# Designing a minibinder for a Lipomyces lipid transport-domain protein

The target is a dehydrase and lipid transport-domain-containing protein from Lipomyces, or possibly one domain of it.

Target sequence: MLRSFRPLLLIARTSIWNPARTRCFFTLPNIEIPVQTVSITRVLPYSPSLLYQVVSDVDQYKHFVPYCVESTVTERHPETKQPTKAVLGVGWKSFEESFESQLICLEPTSVIAESFKHSLFKVLYSRWQVSQASGPNQFSPQHGQLTLDLKFQFASPLYNAVSAKFAPAVAKIMIEAFESRMLQVHKIQQKRNCQSSKK

Starting binder, 82 residues: MEDLLDLLQVLGNPSPESRKIVNERIKSKLRDIAQAAKEIEEDKSLTPEQRDRKLFEVFGDYLQSAILARRIAEVFAEEEQQ

Predicted complex (target, then binder):
């Protein structure tokens, strides 16, 4: 059942202590915009190991991820050395917002990041999934499959109502930025291999 | 960036009068952003790649607007608590 309500100054769930706010529970219909979910997959001419290396190297994101202005790993798993927490920042034209993310890195197959304690987003979640490319035309070990899953919901209902217009384009541009970084890393590794074999 | 300059002034000197003006400016800015995104979506002359690039450029302005709106909301919430 939908409920109508005039704009609230704070959470009406504290009605025990405020009779005026209890009476303000005559609410407008509660129309919530769902969490935006986008998934994009690519088959790339790079090994799953290289794909994982790039997506797990969170310290480097600020150098190639659009709108990313800060990326710093703050905690690592004591045994695997994979990132477990990072500070990530987004920004445009002098406005920046940083937030802490928890990460679950399952080398060599996945990197999951989720923000917490952040007032800009209700939900901010990403998953990179890396696998061996397969199919009727068997690919070499130097072909990997990369999937990006994004989920987000702004805390502001006003902004969240518009977010669906951007979600597919944002996901596509983000995965393309990682593809470009993977090419760059691949070329660096090829240069090292060539120099090493000339000895 | 006249809208940005006006809104930055509110962060430094909030008042009840400026709250109403800022809220209307934020809503107006977001309507302009949504309209720009709609026009890009409906432009039949764009390739899918061109459309994604144009939407991504508008997303930058959208992101800036969301960050600023959150900061302004914090400032006005603090003013009410004093």
């Amino acid at each position: 059942m939908l409920r109508s309500f005039r704009p609230l100054l704070l959470i009406a769930r504290t009605s025990i202590w405020n009779p005026a706010r209890t009476r303000c529970f005559f609410t407008l219909p509660n129309i919530e915009i769902p969490v935006q979910t986008v998934s994009i997959t690519r088959v790339l001419p790079y090994s799953p190991s290289l794909l994982y290396q790039v997506v797990s190297d969170v310290d480097q994101y600020k150098h190639f991820v659009p709108y990313c202005v800060e990326s710093t790993v703050t905690e690592r798993h004591p045994e695997t050395k994979q990132p477990t927490k990072a500070v990530l920042g987004v920004g445009w034209k002098s406005f920046e917002e940083s937030f802490e993310s928890q990460l679950i890195c399952l080398e060599p197959t996945s990197v999951i990041a989720e923000s917490f304690k952040h007032s800009l987003f209700k939900v901010l979640y990403s998953r990179w999934q890396v696998s061996q490319a397969s199919g009727p035309n068997q690919f070499s070990p130097q072909h990997g499959q990369l999937t990006l899953d994004l989920k987000f919901q702004f805390a502001s209902p006003l902004y969240n109502a518009v977010s669906a217009k951007f979600a597919p384009a944002v996901a596509k541009i983000m995965i393309e930025a990682f593809e470009s970084r993977m090419l760059q890393v691949h070329k660096i590794q090829q240069k090292r291999n060539c120099q090493s074999s000339k000895k | 960036m006249e809208d940005l300059l006006d809104l930055l002034q509110v962060l430094g000197n909030p008042s009840p009068e400026s709250r109403k003006i800022v809220n209307e400016r934020i809503k107006s800015k977001l309507r302009d952003i949504a309209q720009a995104a709609k026009e890009i979506e409906e432009d039949k002359s764009l390739t899918p790649e061109q459309r994604d690039r144009k939407l991504f450029e508008v997303f930058g302005d959208y992101l800036q607007s969301a960050i600023l709106a959150r900061r302004i909301a914090e400032v006005f919430a603090e003013e009410e608590q004093q």

The target's site includes a helical stretch (Leu158 to Met174), strand residues such as Trp92, Phe95, Glu97 and Phe154, and loops bearing Tyr67, Lys93 and Leu120. All structures and binding outcomes here are computed, with no experimental measurements behind them.

Each variant carries several binder swaps and is compared with the incumbent, the best design so far. Binder helix 3, including positions 52 to 74, supplies most of the starting interface, helped by helix 2, including positions 26 to 41.

## Variant 1

Might swapping isoleucine 26 to methionine, aspartate 61 to proline and alanine 66 to methionine weaken binding?

Result: No; predicted binding is similar, and the incumbent stays. Binder Met26 leaves target Tyr159 for Phe25 and Phe26. Binder Pro61 rests against target Trp92, giving up a hydrogen bond to it and a salt bridge to Lys93. Binder Met66 keeps target Phe154 and Tyr159 and adds Leu120. Gains and losses may cancel.

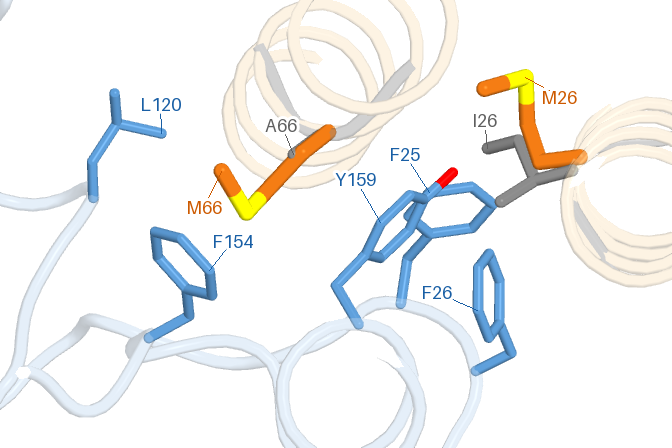
Alanine 66 to methionine and isoleucine 26 to methionine (old side chains gray, new orange), with target Phe25, Phe26, Leu120, Phe154 and Tyr159 in blue. Throughout, dashed lines are the polar contacts of just the one model drawn; a bond that most other predictions lack is treated as absent in the text.

## Variant 2

How do leucine 55 to alanine, glutamate 57 to alanine and glutamine 64 to proline affect complex formation?

Result: It is predicted to be strongly disfavoured, with no reliable placement of the binder. In the incumbent, Leu55 meets target Ala169, Glu57 grazes target Tyr67, and Gln64 lies against target Trp92 and Phe95. Proline lacks a backbone NH and may distort helix 3.

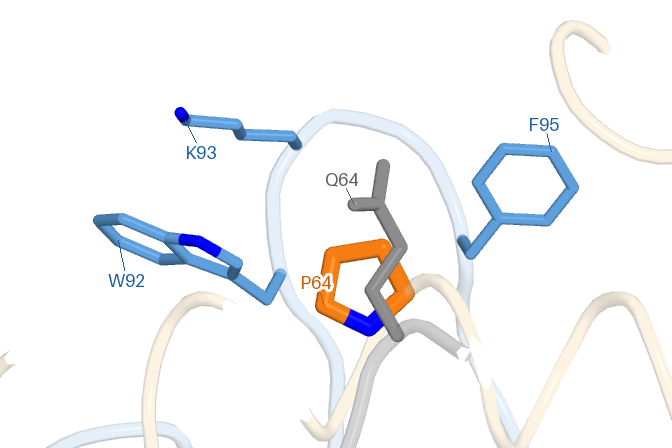
Glutamine 64 to proline, with target Trp92, Lys93 and Phe95.

## Variant 3

Is a variant with glutamate 41 to isoleucine, aspartate 52 to lysine and alanine 66 to lysine worth pursuing?

Result: No; predicted binding is far worse, and no dependable complex emerges. The swaps remove the acids paired with target Lys165 and Lys172, and put a charge beside target Phe154 and Tyr159. Since methionine is tolerated at binder position 66, charge seems a likelier problem there than length.

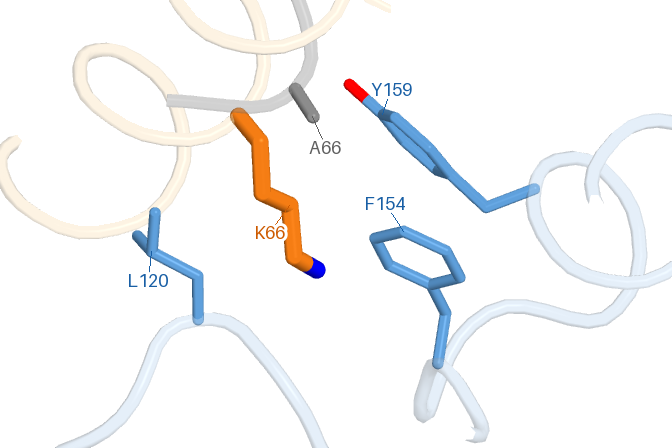
Alanine 66 to lysine, with target Leu120, Phe154 and Tyr159.

## Variant 4

Should methionine 1 to tyrosine, isoleucine 33 to tryptophan and leucine 63 to methionine make a poorer binder?

Result: Yes, poorer binding is expected. Binder Tyr1, at the chain's tip, finds no lasting partner. Trp33 only brushes target Phe166, which isoleucine presses against, perhaps because the large ring fits badly. Binder Met63 trades target Tyr67 and Val90 for Trp92 and Phe154.

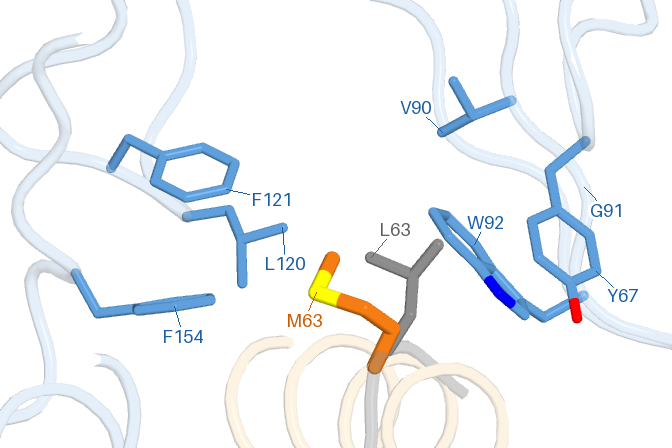
Leucine 63 to methionine, with target Tyr67, Val90, Trp92 and Phe154.

## Variant 5

What do alanine 69 to threonine, arginine 71 to glutamate and glutamate 74 to alanine do to complex formation?

Result: It is predicted to be disfavoured. Binder Thr69 adds a hydrogen bond to target Tyr159, but position 71 loses its salt bridge to target Glu97 and its hydrogen bond to the Glu96 backbone. Binder Ala74 no longer grazes target Ser119. Placing an acid near acids plausibly outweighs the gain.

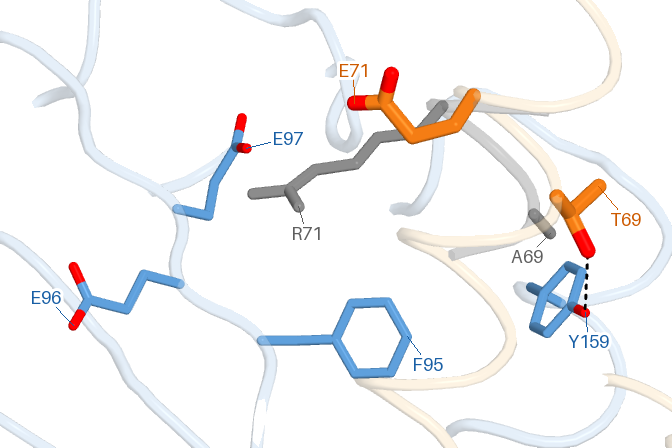
Arginine 71 to glutamate and alanine 69 to threonine, with target Phe95, Glu96, Glu97 and Tyr159.

## Variant 6

Do leucine 4 to isoleucine, leucine 63 to tryptophan and isoleucine 67 to tyrosine merit pursuit?

Result: No; modelled binding is much worse. Binder position 4 stays off the target. Trp63 leaves target Tyr67, keeps Val90 and reaches Phe95, Leu120 and Phe121, while the binder's new Tyr67 loses target Glu96 and Leu120. Large rings a helical turn apart may crowd the interface.

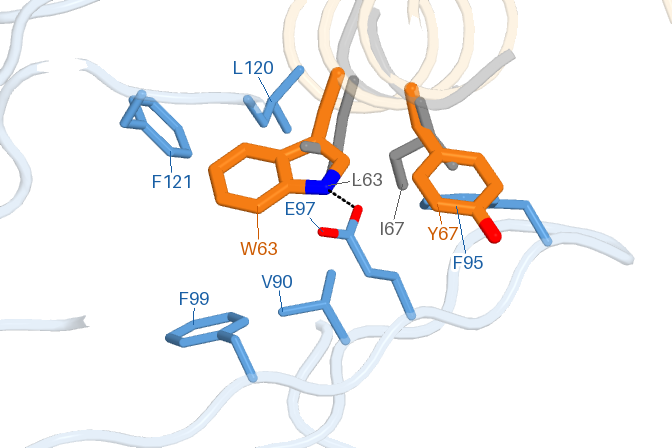
Isoleucine 67 to tyrosine and leucine 63 to tryptophan, with target Val90, Phe95, Glu97, Leu120 and Phe121.

## Variant 7

Might leucine 30 to proline, glutamate 41 to proline and aspartate 61 to leucine weaken binding?

Result: Yes, weaker binding is predicted. Binder Pro30 keeps target Leu158 and Tyr159 but loses Val162. Positions 41 and 61 forfeit their salt bridges to target Lys165 and Lys93. The prolines may disturb helix 2, whose Ile26 and Ile33 also lose their packing.

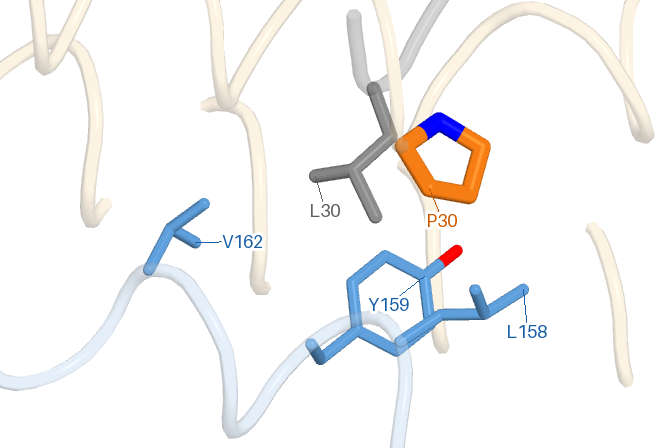
Leucine 30 to proline, with target Leu158, Tyr159 and Val162.

## Variant 8

Predict the effect on complex formation of phenylalanine 56 to leucine, alanine 66 to proline and isoleucine 67 to glutamine.

Result: It is predicted to be heavily disfavoured, leaving the binder's position uncertain. The incumbent's Phe56 sits among target Pro66, Tyr67, Val170 and Ile173, and its Ile67 covers target Phe95 and Leu120. A smaller side chain, a polar replacement and a mid-helix proline could each hurt.

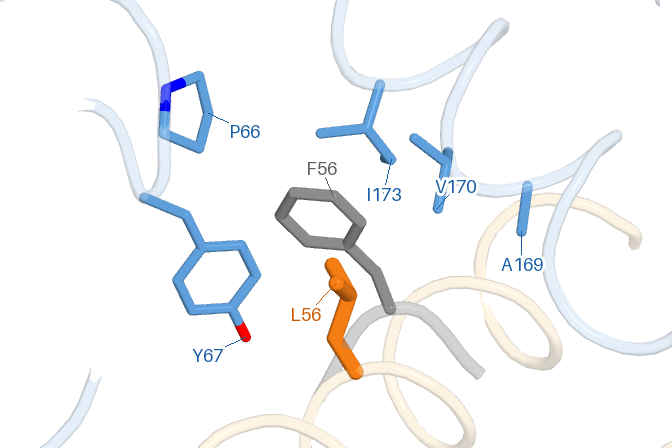
Phenylalanine 56 to leucine, with target Pro66, Tyr67, Val170 and Ile173.

## Variant 9

Is it worth pursuing isoleucine 26 to valine, glycine 60 to proline and leucine 63 to glutamate?

Result: No; binding is expected to be far worse, and no trustworthy arrangement appears. Valine shortens a side chain touching target Tyr159. Proline may upset binder Gly60's backbone hydrogen bond to target Tyr67, while glutamate could bury a charge where leucine meets target Tyr67 and Val90.

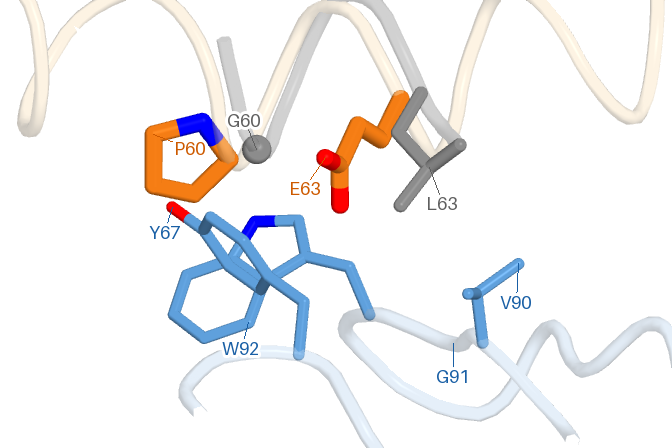
Leucine 63 to glutamate and glycine 60 to proline, with target Tyr67, Val90 and Trp92.

## Variant 10

Would leucine 4 to valine, phenylalanine 59 to aspartate and serine 65 to proline be expected to bind more poorly?

Result: Yes, far more poorly, with no credible complex modelled. Binder Leu4 has no regular partner, so the other swaps are likelier causes. Aspartate replaces a ring nestled against target Tyr67, Phe166 and Val170, and proline removes the hydroxyl of a serine hydrogen-bonded to target Tyr159.

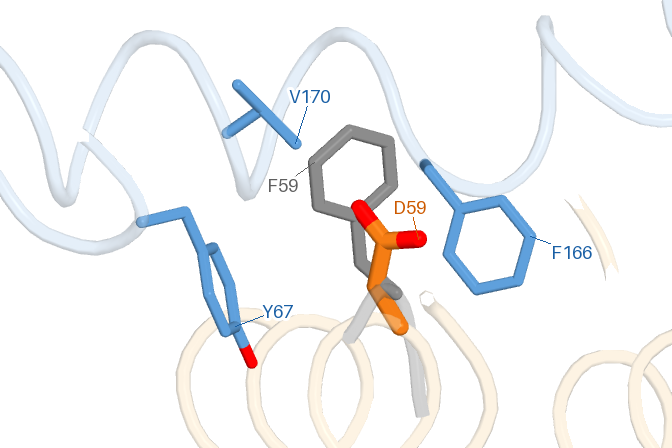
Phenylalanine 59 to aspartate, with target Tyr67, Phe166 and Val170.

## Variant 11

How does complex formation respond to leucine 8 to alanine, phenylalanine 56 to methionine and phenylalanine 59 to lysine?

Result: It is predicted to be strongly disfavoured. The binder shifts, and its Ala8, in helix 1, misses target Phe95. Binder Met56 loses target Val170 and Ile173, while Lys59 loses target Tyr67 and Val170, lying against Phe166 and Ile173. This oily surface probably suits the original rings better.

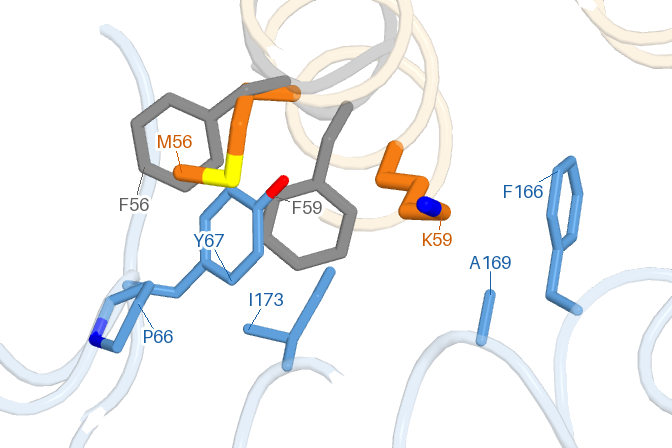
Phenylalanine 56 to methionine and phenylalanine 59 to lysine, with target Pro66, Tyr67, Phe166 and Ile173.

## Variant 12

Do phenylalanine 56 to serine, glycine 60 to isoleucine and tyrosine 62 to lysine deserve pursuit?

Result: No; predicted binding is much worse. The binder moves, and its Ser56 merely skims target Ile173. Binder Ile60 packs against target Tyr67 and Trp92 in place of glycine's hydrogen bond, while Lys62 loses target Ser163 and Phe166. Removing the aromatic rings likely costs more than isoleucine adds.

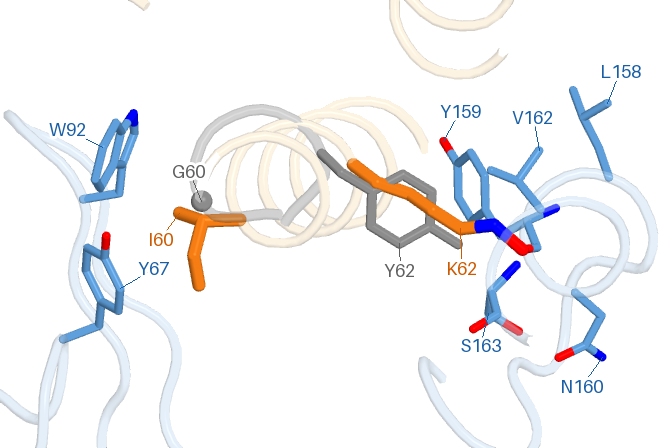
Tyrosine 62 to lysine and glycine 60 to isoleucine, with target Tyr67, Trp92, Tyr159 and Ser163.

## Variant 13

Might tyrosine 62 to phenylalanine, leucine 63 to methionine and glutamine 64 to tyrosine weaken binding?

Result: No; better binding is predicted, and this becomes the incumbent. Binder Phe62 loses a hydrogen bond to the target Tyr159 backbone but keeps its packing from Phe154 to Phe166. Binder Met63 again moves to target Trp92 and Phe154, and Tyr64 adds target Lys93 to Trp92 and Phe95. Broader nonpolar contact may explain the gain, though no swap is isolated, and Met63 also appears in the poorer variant 4.

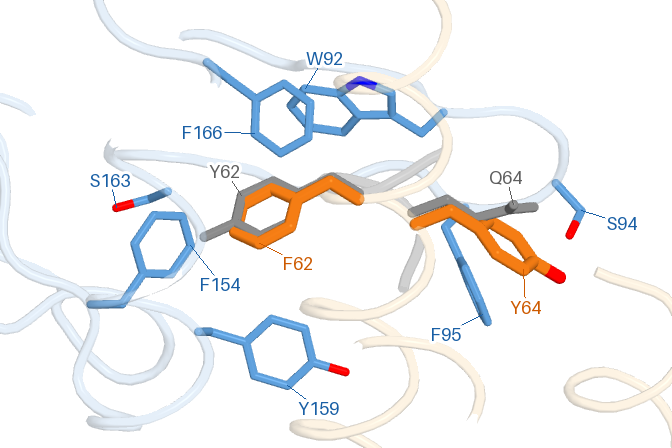
Tyrosine 62 to phenylalanine and glutamine 64 to tyrosine, with target Trp92, Phe95, Phe154, Tyr159 and Phe166.

## Variant 14

Predict the effect on complex formation of phenylalanine 62 to lysine, methionine 63 to tyrosine and tyrosine 64 to isoleucine.

Result: It is predicted to be sharply disfavoured, with no convincing fit. Lysine again brings charge to the target's Phe154 and Phe166 patch. Tyrosine may be too bulky between target Trp92 and Phe154, and isoleucine removes the ring beside target Phe95.

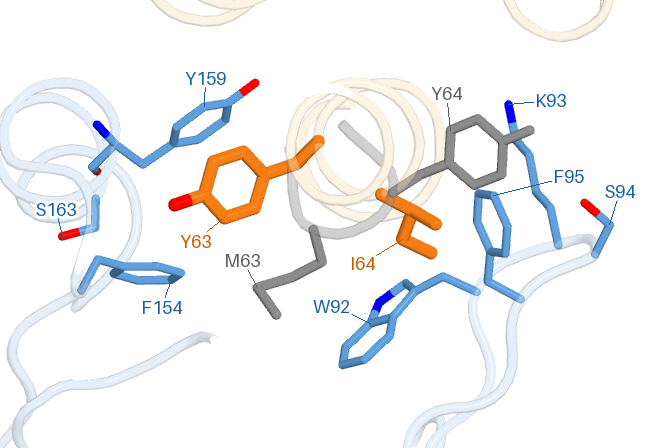
Tyrosine 64 to isoleucine and methionine 63 to tyrosine, with target Trp92, Lys93, Phe95 and Phe154.

## Variant 15

Is a variant with methionine 1 to tyrosine, isoleucine 26 to valine and phenylalanine 59 to leucine worth pursuing?

Result: No; it is predicted to bind worse. Binder Tyr1 stays clear of the target, Val26 keeps target Tyr159, and Leu59 keeps target Phe166 and Val170. However, the binder shifts and its Phe56 loses target Val170, so the smaller side chains may fit less snugly.

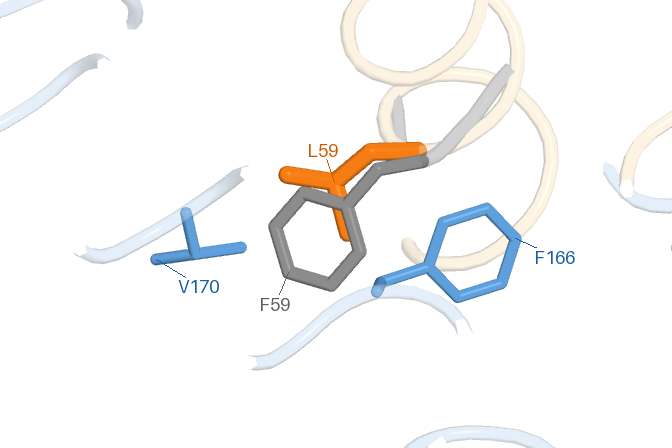
Phenylalanine 59 to leucine, with target Phe166 and Val170.

## Variant 16

Should leucine 5 to glutamate, isoleucine 26 to leucine and lysine 27 to leucine make a poorer binder?

Result: No; it should bind better, and becomes the incumbent. Binder Glu5, previously a leucine without a partner, just reaches target Lys93. Leu26 loosens its contact with target Tyr159, and Leu27, like the lysine, only brushes target Leu158. Elsewhere, binder Leu8 regains target Phe95. These light contacts do not clearly explain the gain.

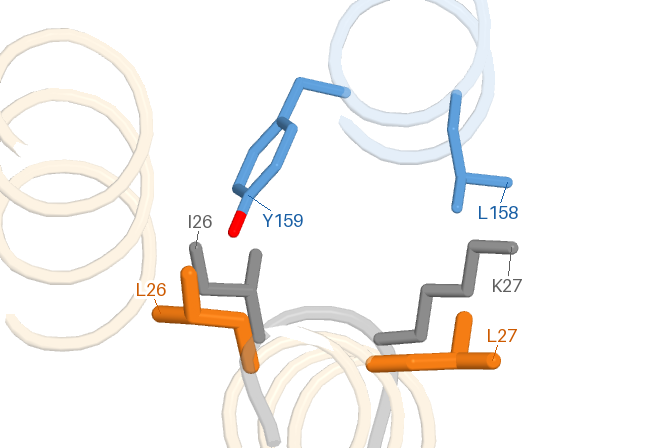
Lysine 27 to leucine and isoleucine 26 to leucine, with target Leu158 and Tyr159.

## The best design

The best design combines the swaps of variants 13 and 16. It is predicted to bind far better than the start, with a confidently modelled interface.

Final sequence: MEDLEDLLQVLGNPSPESRKIVNERLLSKLRDIAQAAKEIEEDKSLTPEQRDRKLFEVFGDFMYSAILARRIAEVFAEEEQQ

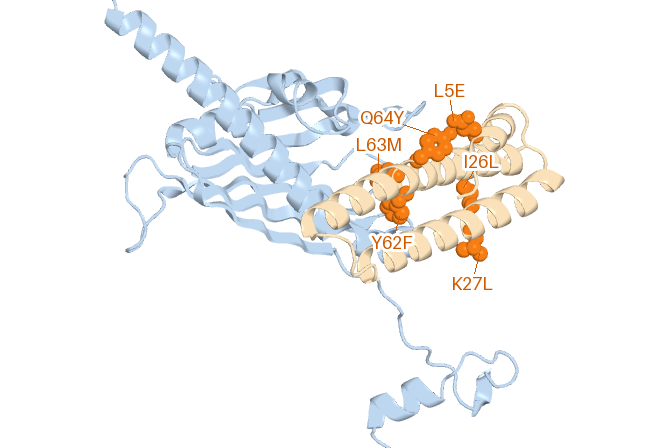
The final complex, with the target pale blue, the binder pale orange and the changed side chains as orange spheres.

## What this target wants

The predictions favour a largely nonpolar face on binder helix 3. Phenylalanines at 56, 59 and 62 cover the target's helical stretch, including Tyr159, Phe166, Val170 and Ile173, supported by Leu30 and Ile33 from binder helix 2. Binder Met63, Tyr64 and Ile67 cover the target's strands around Trp92, Phe95 and Phe154.

Polar partners complete the modelled interface: binder Asp52 pairs with target Lys172, binder Ser65 with target Tyr159, and binder Arg70 and Arg71 with target Glu97.

Although the swaps are never tested singly, the predictions argue against charges at binder positions 59, 62, 63 and 66, smaller side chains at 56 and 59, large rings at 33 and 63, and charge reversals at 52 and 71. Prolines in the contacting helices are best avoided, with position 61 the only tolerated case.